# Substitutions in a nanobody against a Bakolyvirus DUF1508 protein

The starting design is a nanobody modelled against a DUF1508 domain-containing protein from Bakolyvirus, with its CDR3 lying along a target strand and its framework and other loops facing a helix. Nothing here rests on measurement: every structure and outcome is computed.

Target sequence: MLAIVSRLWFYCNALAFLLNFNIMSIKHQLEGSMRESNIKHEAGRFWVCDDGEKYLVMAAGITHSVSESAYTRDADGLSTAIARTDWLAKRESEGVKLKI

Starting nanobody, numbered sequentially: QVKLQESGGGLVQPGGSLRLSCASSVPISSIDEMGWYRQAPGKQRELVAGIDSGGGTFYADSVKGRFTISRDDAKNTVFLQMNSLTTEDTAVYYCNALVLSSYIKEPYWGQGTQVTVSS

In CDR3, the binder's I104 and K105 follow the target's S67 to A70, while binder L98 and P107 rest on target Y71. Along the helix, binder R45, E33, D52 and D61 form salt bridges with target D76, R84, R91 and K90, and binder L47 and F58 cover target W87.

Each variant is built on, and compared with, the best design so far: the incumbent.

## L to I at position 98, P to F at position 107

I98 with F107: a far worse binder, by prediction. Both original CDR3 residues lean on the target's Y71, and L98 also touches target R84. The variant has no reliable pose, so new contacts cannot be read. Branching near the backbone, added bulk or the loss of proline's rigidity could each disturb this patch.

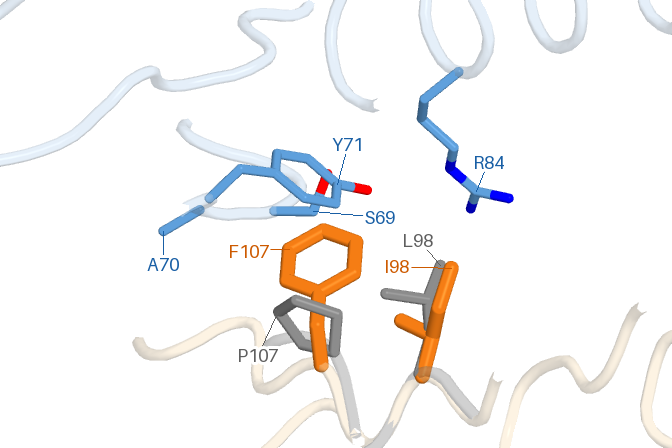
L to I at 98 and P to F at 107, laid onto the earlier pose, with old side chains gray, new ones orange and target S69, A70, Y71 and R84 blue. The close-ups each come from a single predicted structure, whose polar contacts are dashed; the text counts only contacts that most of the models share.

## I to M at position 104, K to S at position 105, P to F at position 107

One would expect this variant to bind much more weakly than the incumbent. The pose shifts: M104 moves from the target's S67, S69 and A70 to its K54, Y71 and T72, while F107 extends to its D76, G77 and T80. Binder S105 and R45 lack the former salt bridges to target E68 and D76. The new packing apparently cannot replace the old arrangement.

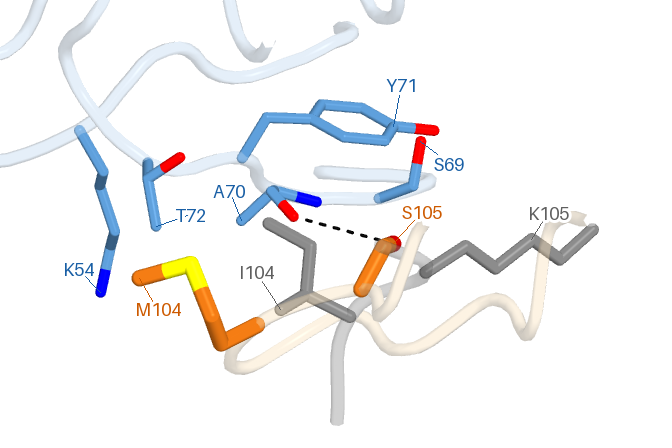
K to S at 105 and I to M at 104, the old binder laid onto the new pose, near target K54, A70 and Y71.

## S to E at position 53, L to E at position 98

Predicted binding, given these two glutamates, drops steeply. In CDR2, S53 only grazes the target's K99, and E53 finds no lasting partner. E98 hydrogen-bonds to target Y71 but gives up leucine's packing on target R84. Partly burying a carboxylate may be costly, though neither substitution is tested alone.

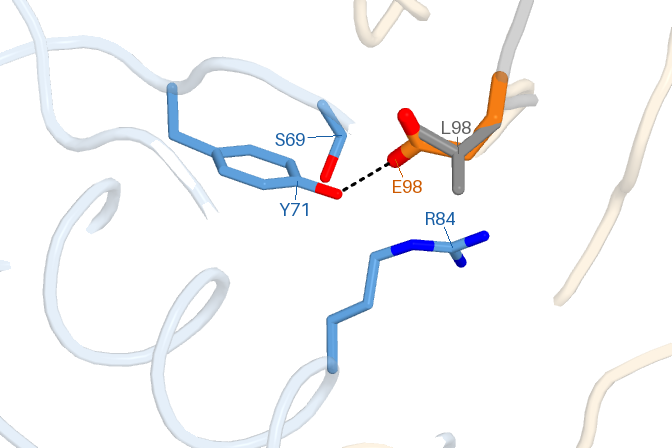
L to E at 98, beside target S69, Y71 and R84.

## I to T at position 104, K to R at position 105

With T104 and R105, modelled binding improves. Isoleucine only packs against the strand, whereas threonine's hydroxyl hydrogen-bonds to the target's S67 and the backbone of its S67 and S69. R105 keeps the main-chain pairing with target E68 and A70, trading lysine's salt bridge to E68 for a bond to that residue's backbone. Polar partners seem to suit this exposed strand, and both substitutions carry forward.

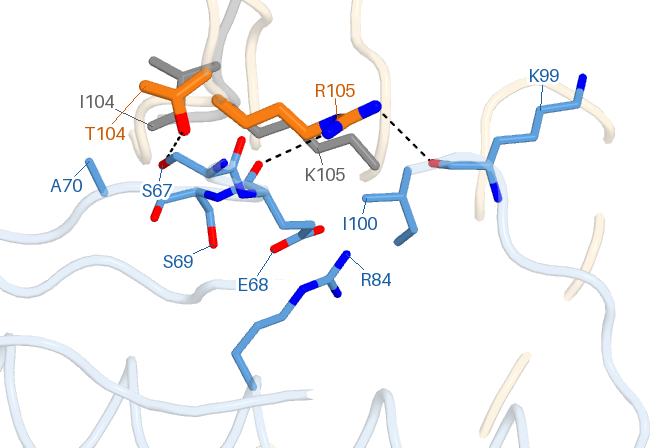
K to R at 105 and I to T at 104, along target S67 to A70.

## Y to R at position 59, Y to H at position 103, P to F at position 107

Against the target, this variant is predicted to perform far worse than the incumbent. Binder Y59 only brushes target W87 and K90, and binder Y103 brushes target S67. No dependable pose emerges. Suspicion falls on F107, shared with two earlier steep losses, but it never appears alone.

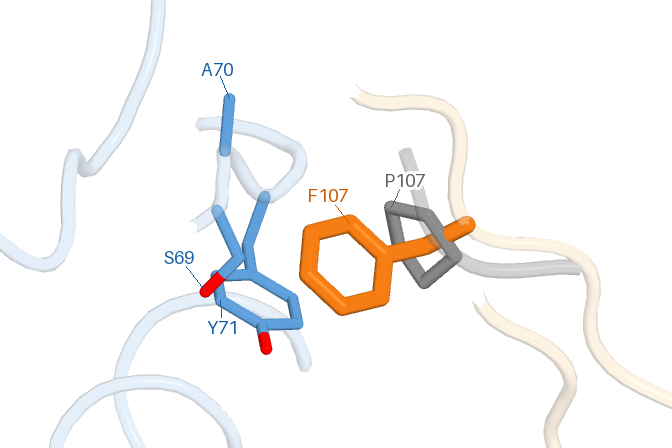
P to F at 107, laid onto the earlier pose, near target S69, A70 and Y71.

## F to I at position 58, T to E at position 104, R to Y at position 105

The predicted effect of this trio is that binding gets much weaker. It replaces a ring resting on the target's W87, R91 and V96, along with both side chains that hydrogen-bond to the strand. Placing E104 near target E68 might add repulsion, but without a trustworthy pose the cause stays open.

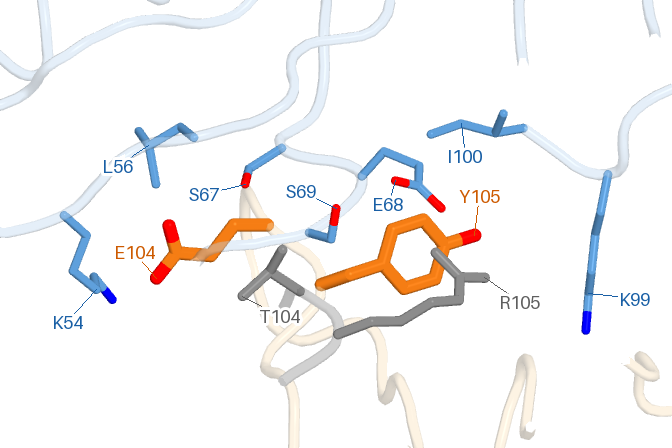
R to Y at 105 and T to E at 104, near target S67, E68 and S69.

## R to M at position 105

M105 alone: a worse binder, as computed. Methionine preserves the main-chain pairing and packs on the target's E68 and S69, but cannot donate arginine's hydrogen bonds to the backbone of target E68 and K99. Binder S53 gains a bond to target K99, apparently too little compensation. Length alone seems insufficient here.

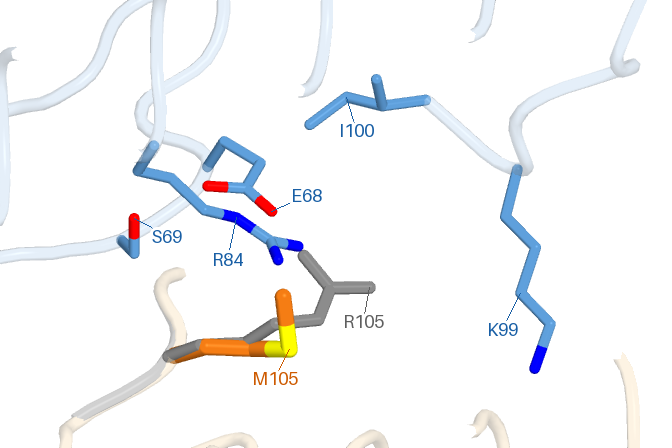
R to M at 105, near target E68, S69 and K99.

## Y to N at position 59, R to K at position 105

One would expect this variant to bind about as tightly as the incumbent, which stays. N59 loses tyrosine's marginal contacts, and K105 replaces arginine's side-chain bonds to the target backbone with a salt bridge to target E68. Either long cation seems acceptable, hinting that T104 drove the earlier gain, although N59 clouds the comparison.

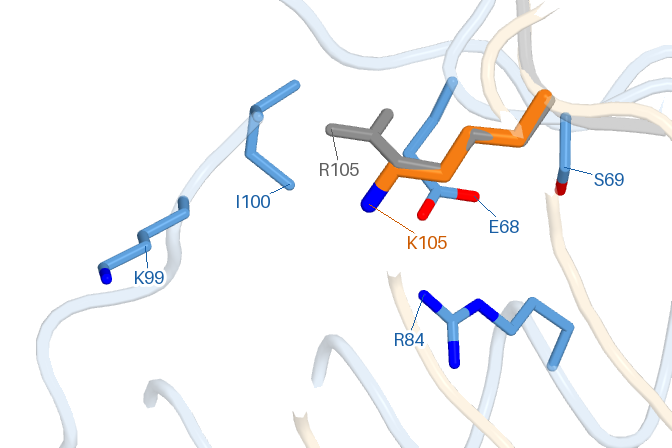
R to K at 105, near target E68, R84 and K99.

## L to M at position 98, R to Y at position 105

Computed binding, given M98 and Y105, drops. M98 keeps the target's R84 but leaves its Y71. Y105 packs on target E68 and I100, yet loses main-chain pairing with A70, and binder T104 loses its hold on the side chain of target S67. A loosened strand plausibly outweighs a new salt bridge from binder D32 to target K99.

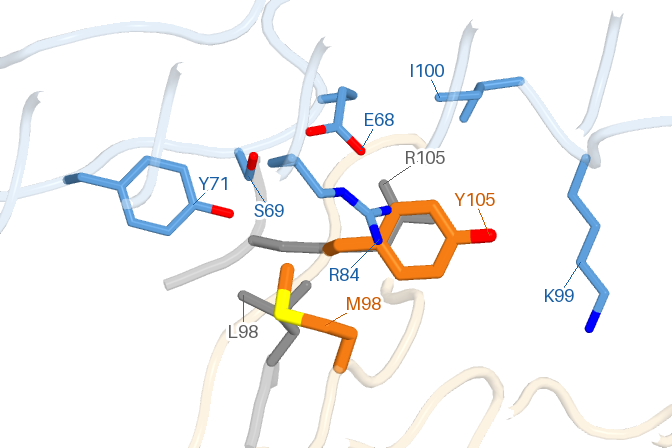
R to Y at 105 and L to M at 98, near target E68, Y71, R84 and I100.

## F to G at position 58

With G58, predicted binding improves. Phenylalanine packs on the target's W87, R91 and V96, while glycine hardly reaches them. The gains appear elsewhere: the backbones of binder R45 and Y59 hydrogen-bond to target S79 and K90, and binder K64 forms a salt bridge with target E94. Removing the ring may let the nanobody settle against the helix, so a contact is not always a benefit. G58 carries forward.

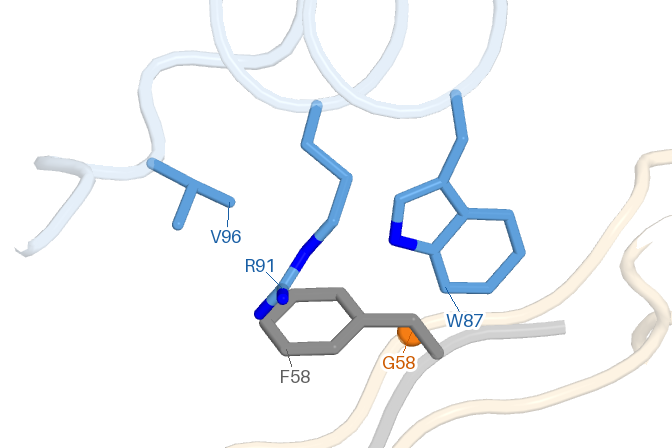
F to G at 58, facing target W87, R91 and V96.

## S to D at position 53

The D53 variant is expected to perform on par with the incumbent and is not kept. Like serine, aspartate only skims the target's K99, forming no salt bridge. An opposite charge seems to offer little at this fringe of the interface.

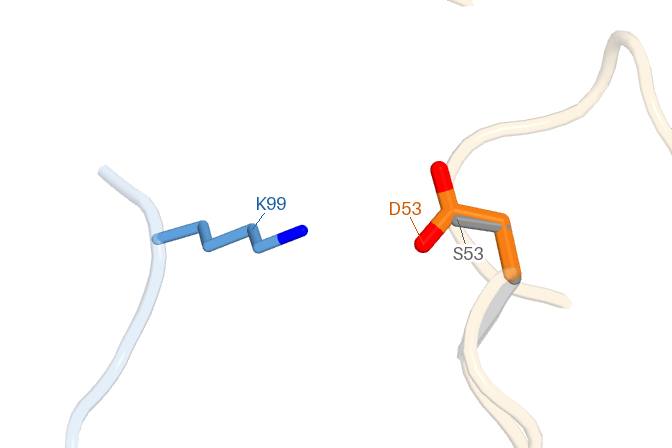
S to D at 53, near target K99.

## E to R at position 33, Y to V at position 59, P to V at position 107

The effect of these substitutions is that predicted binding gets much weaker. E33, in CDR1, bridges the target's R84 and R91, so arginine would put like charges together. That is a plausible cause, but no convincing pose results. Binder Y59, whose backbone bonds to target K90, and P107, which rests on target Y71, are also replaced.

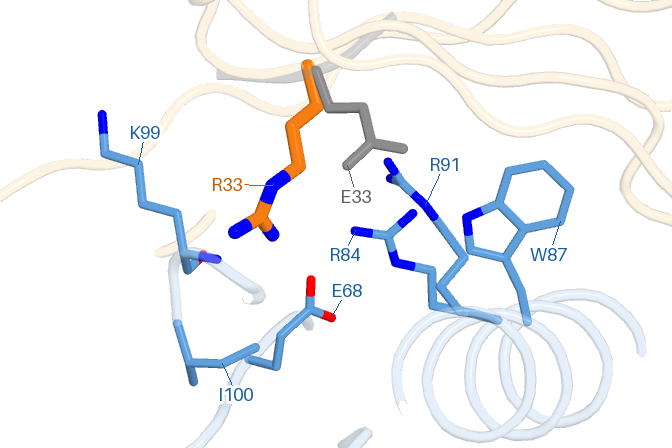
E to R at 33, laid onto the earlier pose, near target R84, W87 and R91.

## E to T at position 33, T to N at position 104, R to K at position 105

T33, N104 and K105: a worse binder in the model. T33 offers a hydrogen bond to the target's R84 in place of glutamate's salt bridges. N104 still bonds to target S67 but loses threonine's bonds to the strand backbone. Since K105 was tolerated earlier and again pairs with target E68, the other two are likelier causes.

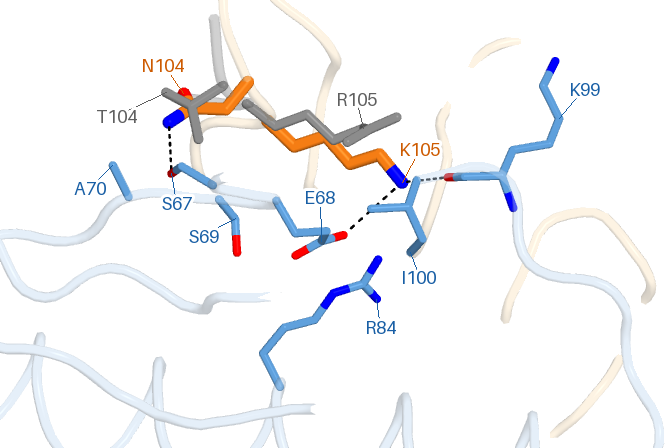
R to K at 105 and T to N at 104, along target S67 to A70.

## G to D at position 58, R to H at position 105

One would expect this pair to weaken binding. D58 restores packing on the target's W87 and R91 but sits near its negative E94, which loses the salt bridge from binder K64. The shorter H105 keeps the strand pairing but no longer reaches the backbone of target K99. Either could account for the decline.

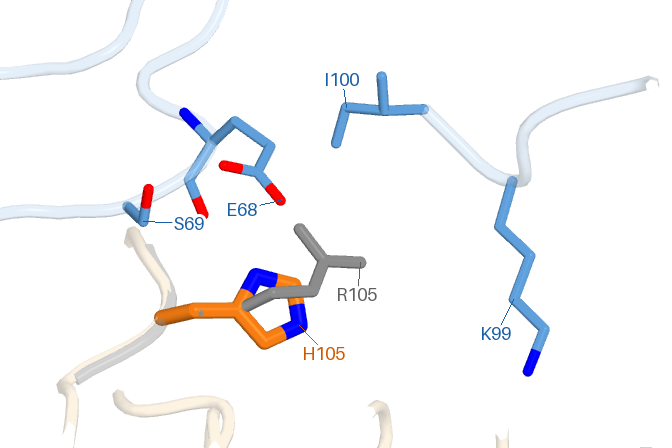
R to H at 105, near target E68, S69 and K99.

## T to P at position 57, Y to G at position 103, E to Y at position 106

Modelled binding, given these substitutions, rises. P57 keeps threonine's backbone bond to the target's R91, and G103 remains peripheral. Y106 packs on target A70, which glutamate scarcely touches. Binder R105 gains a salt bridge to target E68, while T104 trades its bond to the backbone of target S69 for packing there. Better packing or altered loop flexibility may contribute, and all three carry forward together.

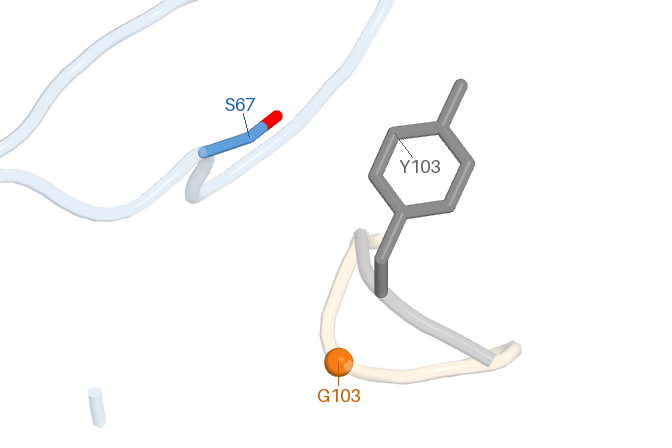
Y to G at 103, beside target S67.

## R to W at position 105

With W105, predicted binding worsens. Tryptophan retains the main-chain pairing and packing on the target's E68 and S69, but loses arginine's salt bridge and side-chain hydrogen bonds. Binder T104 also releases the backbone of target S67. As with methionine, packing seems a poor replacement for charge.

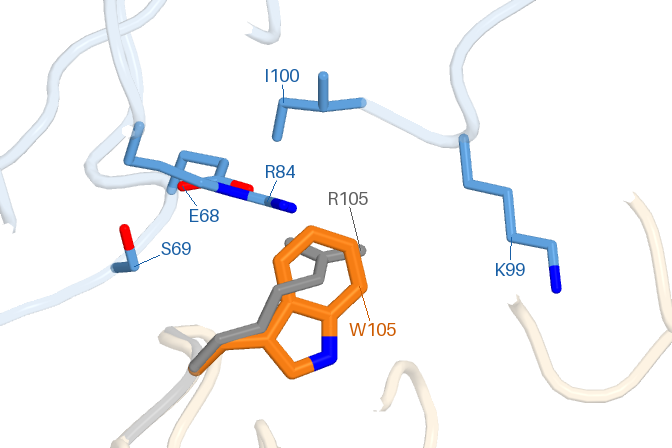
R to W at 105, near target E68, S69 and K99.

## P to T at position 57, T to I at position 104, Y to E at position 106

This return to three starting residues is predicted to perform worse than the incumbent. T57 still bonds to the target's R91, but I104 exchanges hydrogen bonds to target S67 for packing, and E106 slips from target A70. The result fits a role for T104 and Y106 without separating them from P57.

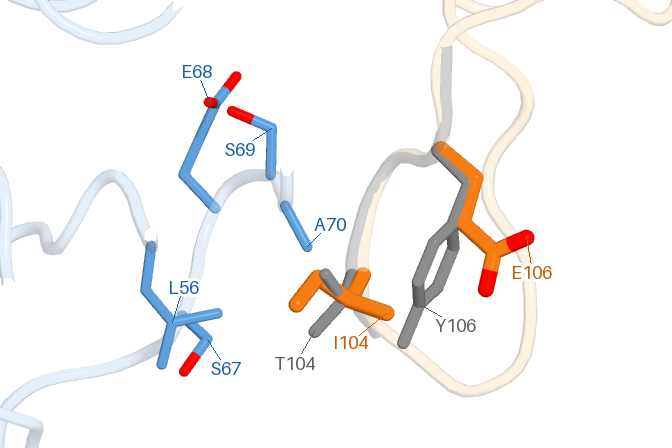
T to I at 104 and Y to E at 106, along target S67 to A70.

## R to D at position 105

The expected effect of D105 is that binding gets far weaker. Aspartate makes only glancing contact with the target's S69 and A70. The main-chain pairing disappears, as do the salt bridge to target E68 and binder T104's bonds to target S67. Repulsion from E68 probably helps peel CDR3 away.

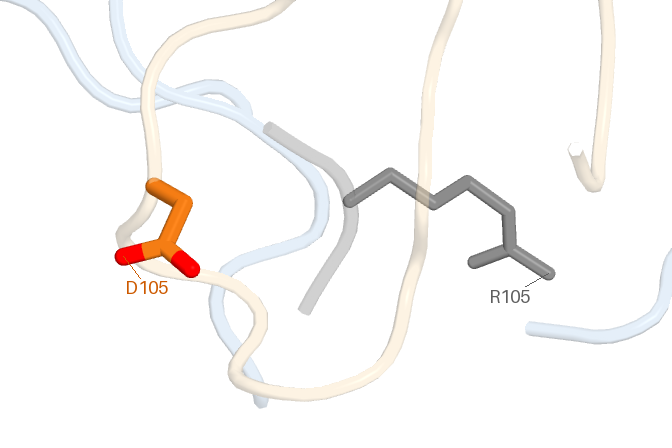
R to D at 105, the old binder laid onto the new pose, with no target residue close enough to draw.

## The resulting design

The best design carries P57, G58, G103, T104, R105 and Y106. It is predicted to bind far better than the start, through a confidently modelled interface.

Final sequence: QVKLQESGGGLVQPGGSLRLSCASSVPISSIDEMGWYRQAPGKQRELVAGIDSGGGPGYADSVKGRFTISRDDAKNTVFLQMNSLTTEDTAVYYCNALVLSSGTRYPYWGQGTQVTVSS

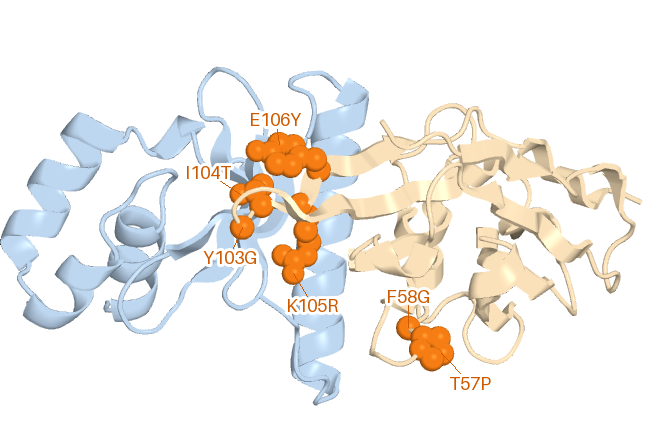
The final complex, target pale blue and binder pale orange, with side chains that differ from the start as orange spheres.

## What this target wants

Along the target's S67 to A70 strand, the predictions favor main-chain pairing supported by a long positive side chain at binder position 105: arginine, or probably lysine. Hydrophobic replacements there fare worse, and aspartate far worse. Threonine at 104 and tyrosine at 106 appear helpful, although neither is tested alone.

Against the helix, they favor glycine at binder position 58 and a negative E33 facing target R84. Binder R45, D61 and K64 supply charge partners for target D76, K90 and E94, while binder Y37 and W109 pack on target T80 and binder L47 on target W87. These framework residues are never varied.

The predictions also favor keeping the binder's L98 and P107, since every variant replacing either loses ground, though always alongside other substitutions. The clearest things to avoid are a bulky ring at 58 and a negative charge at 105.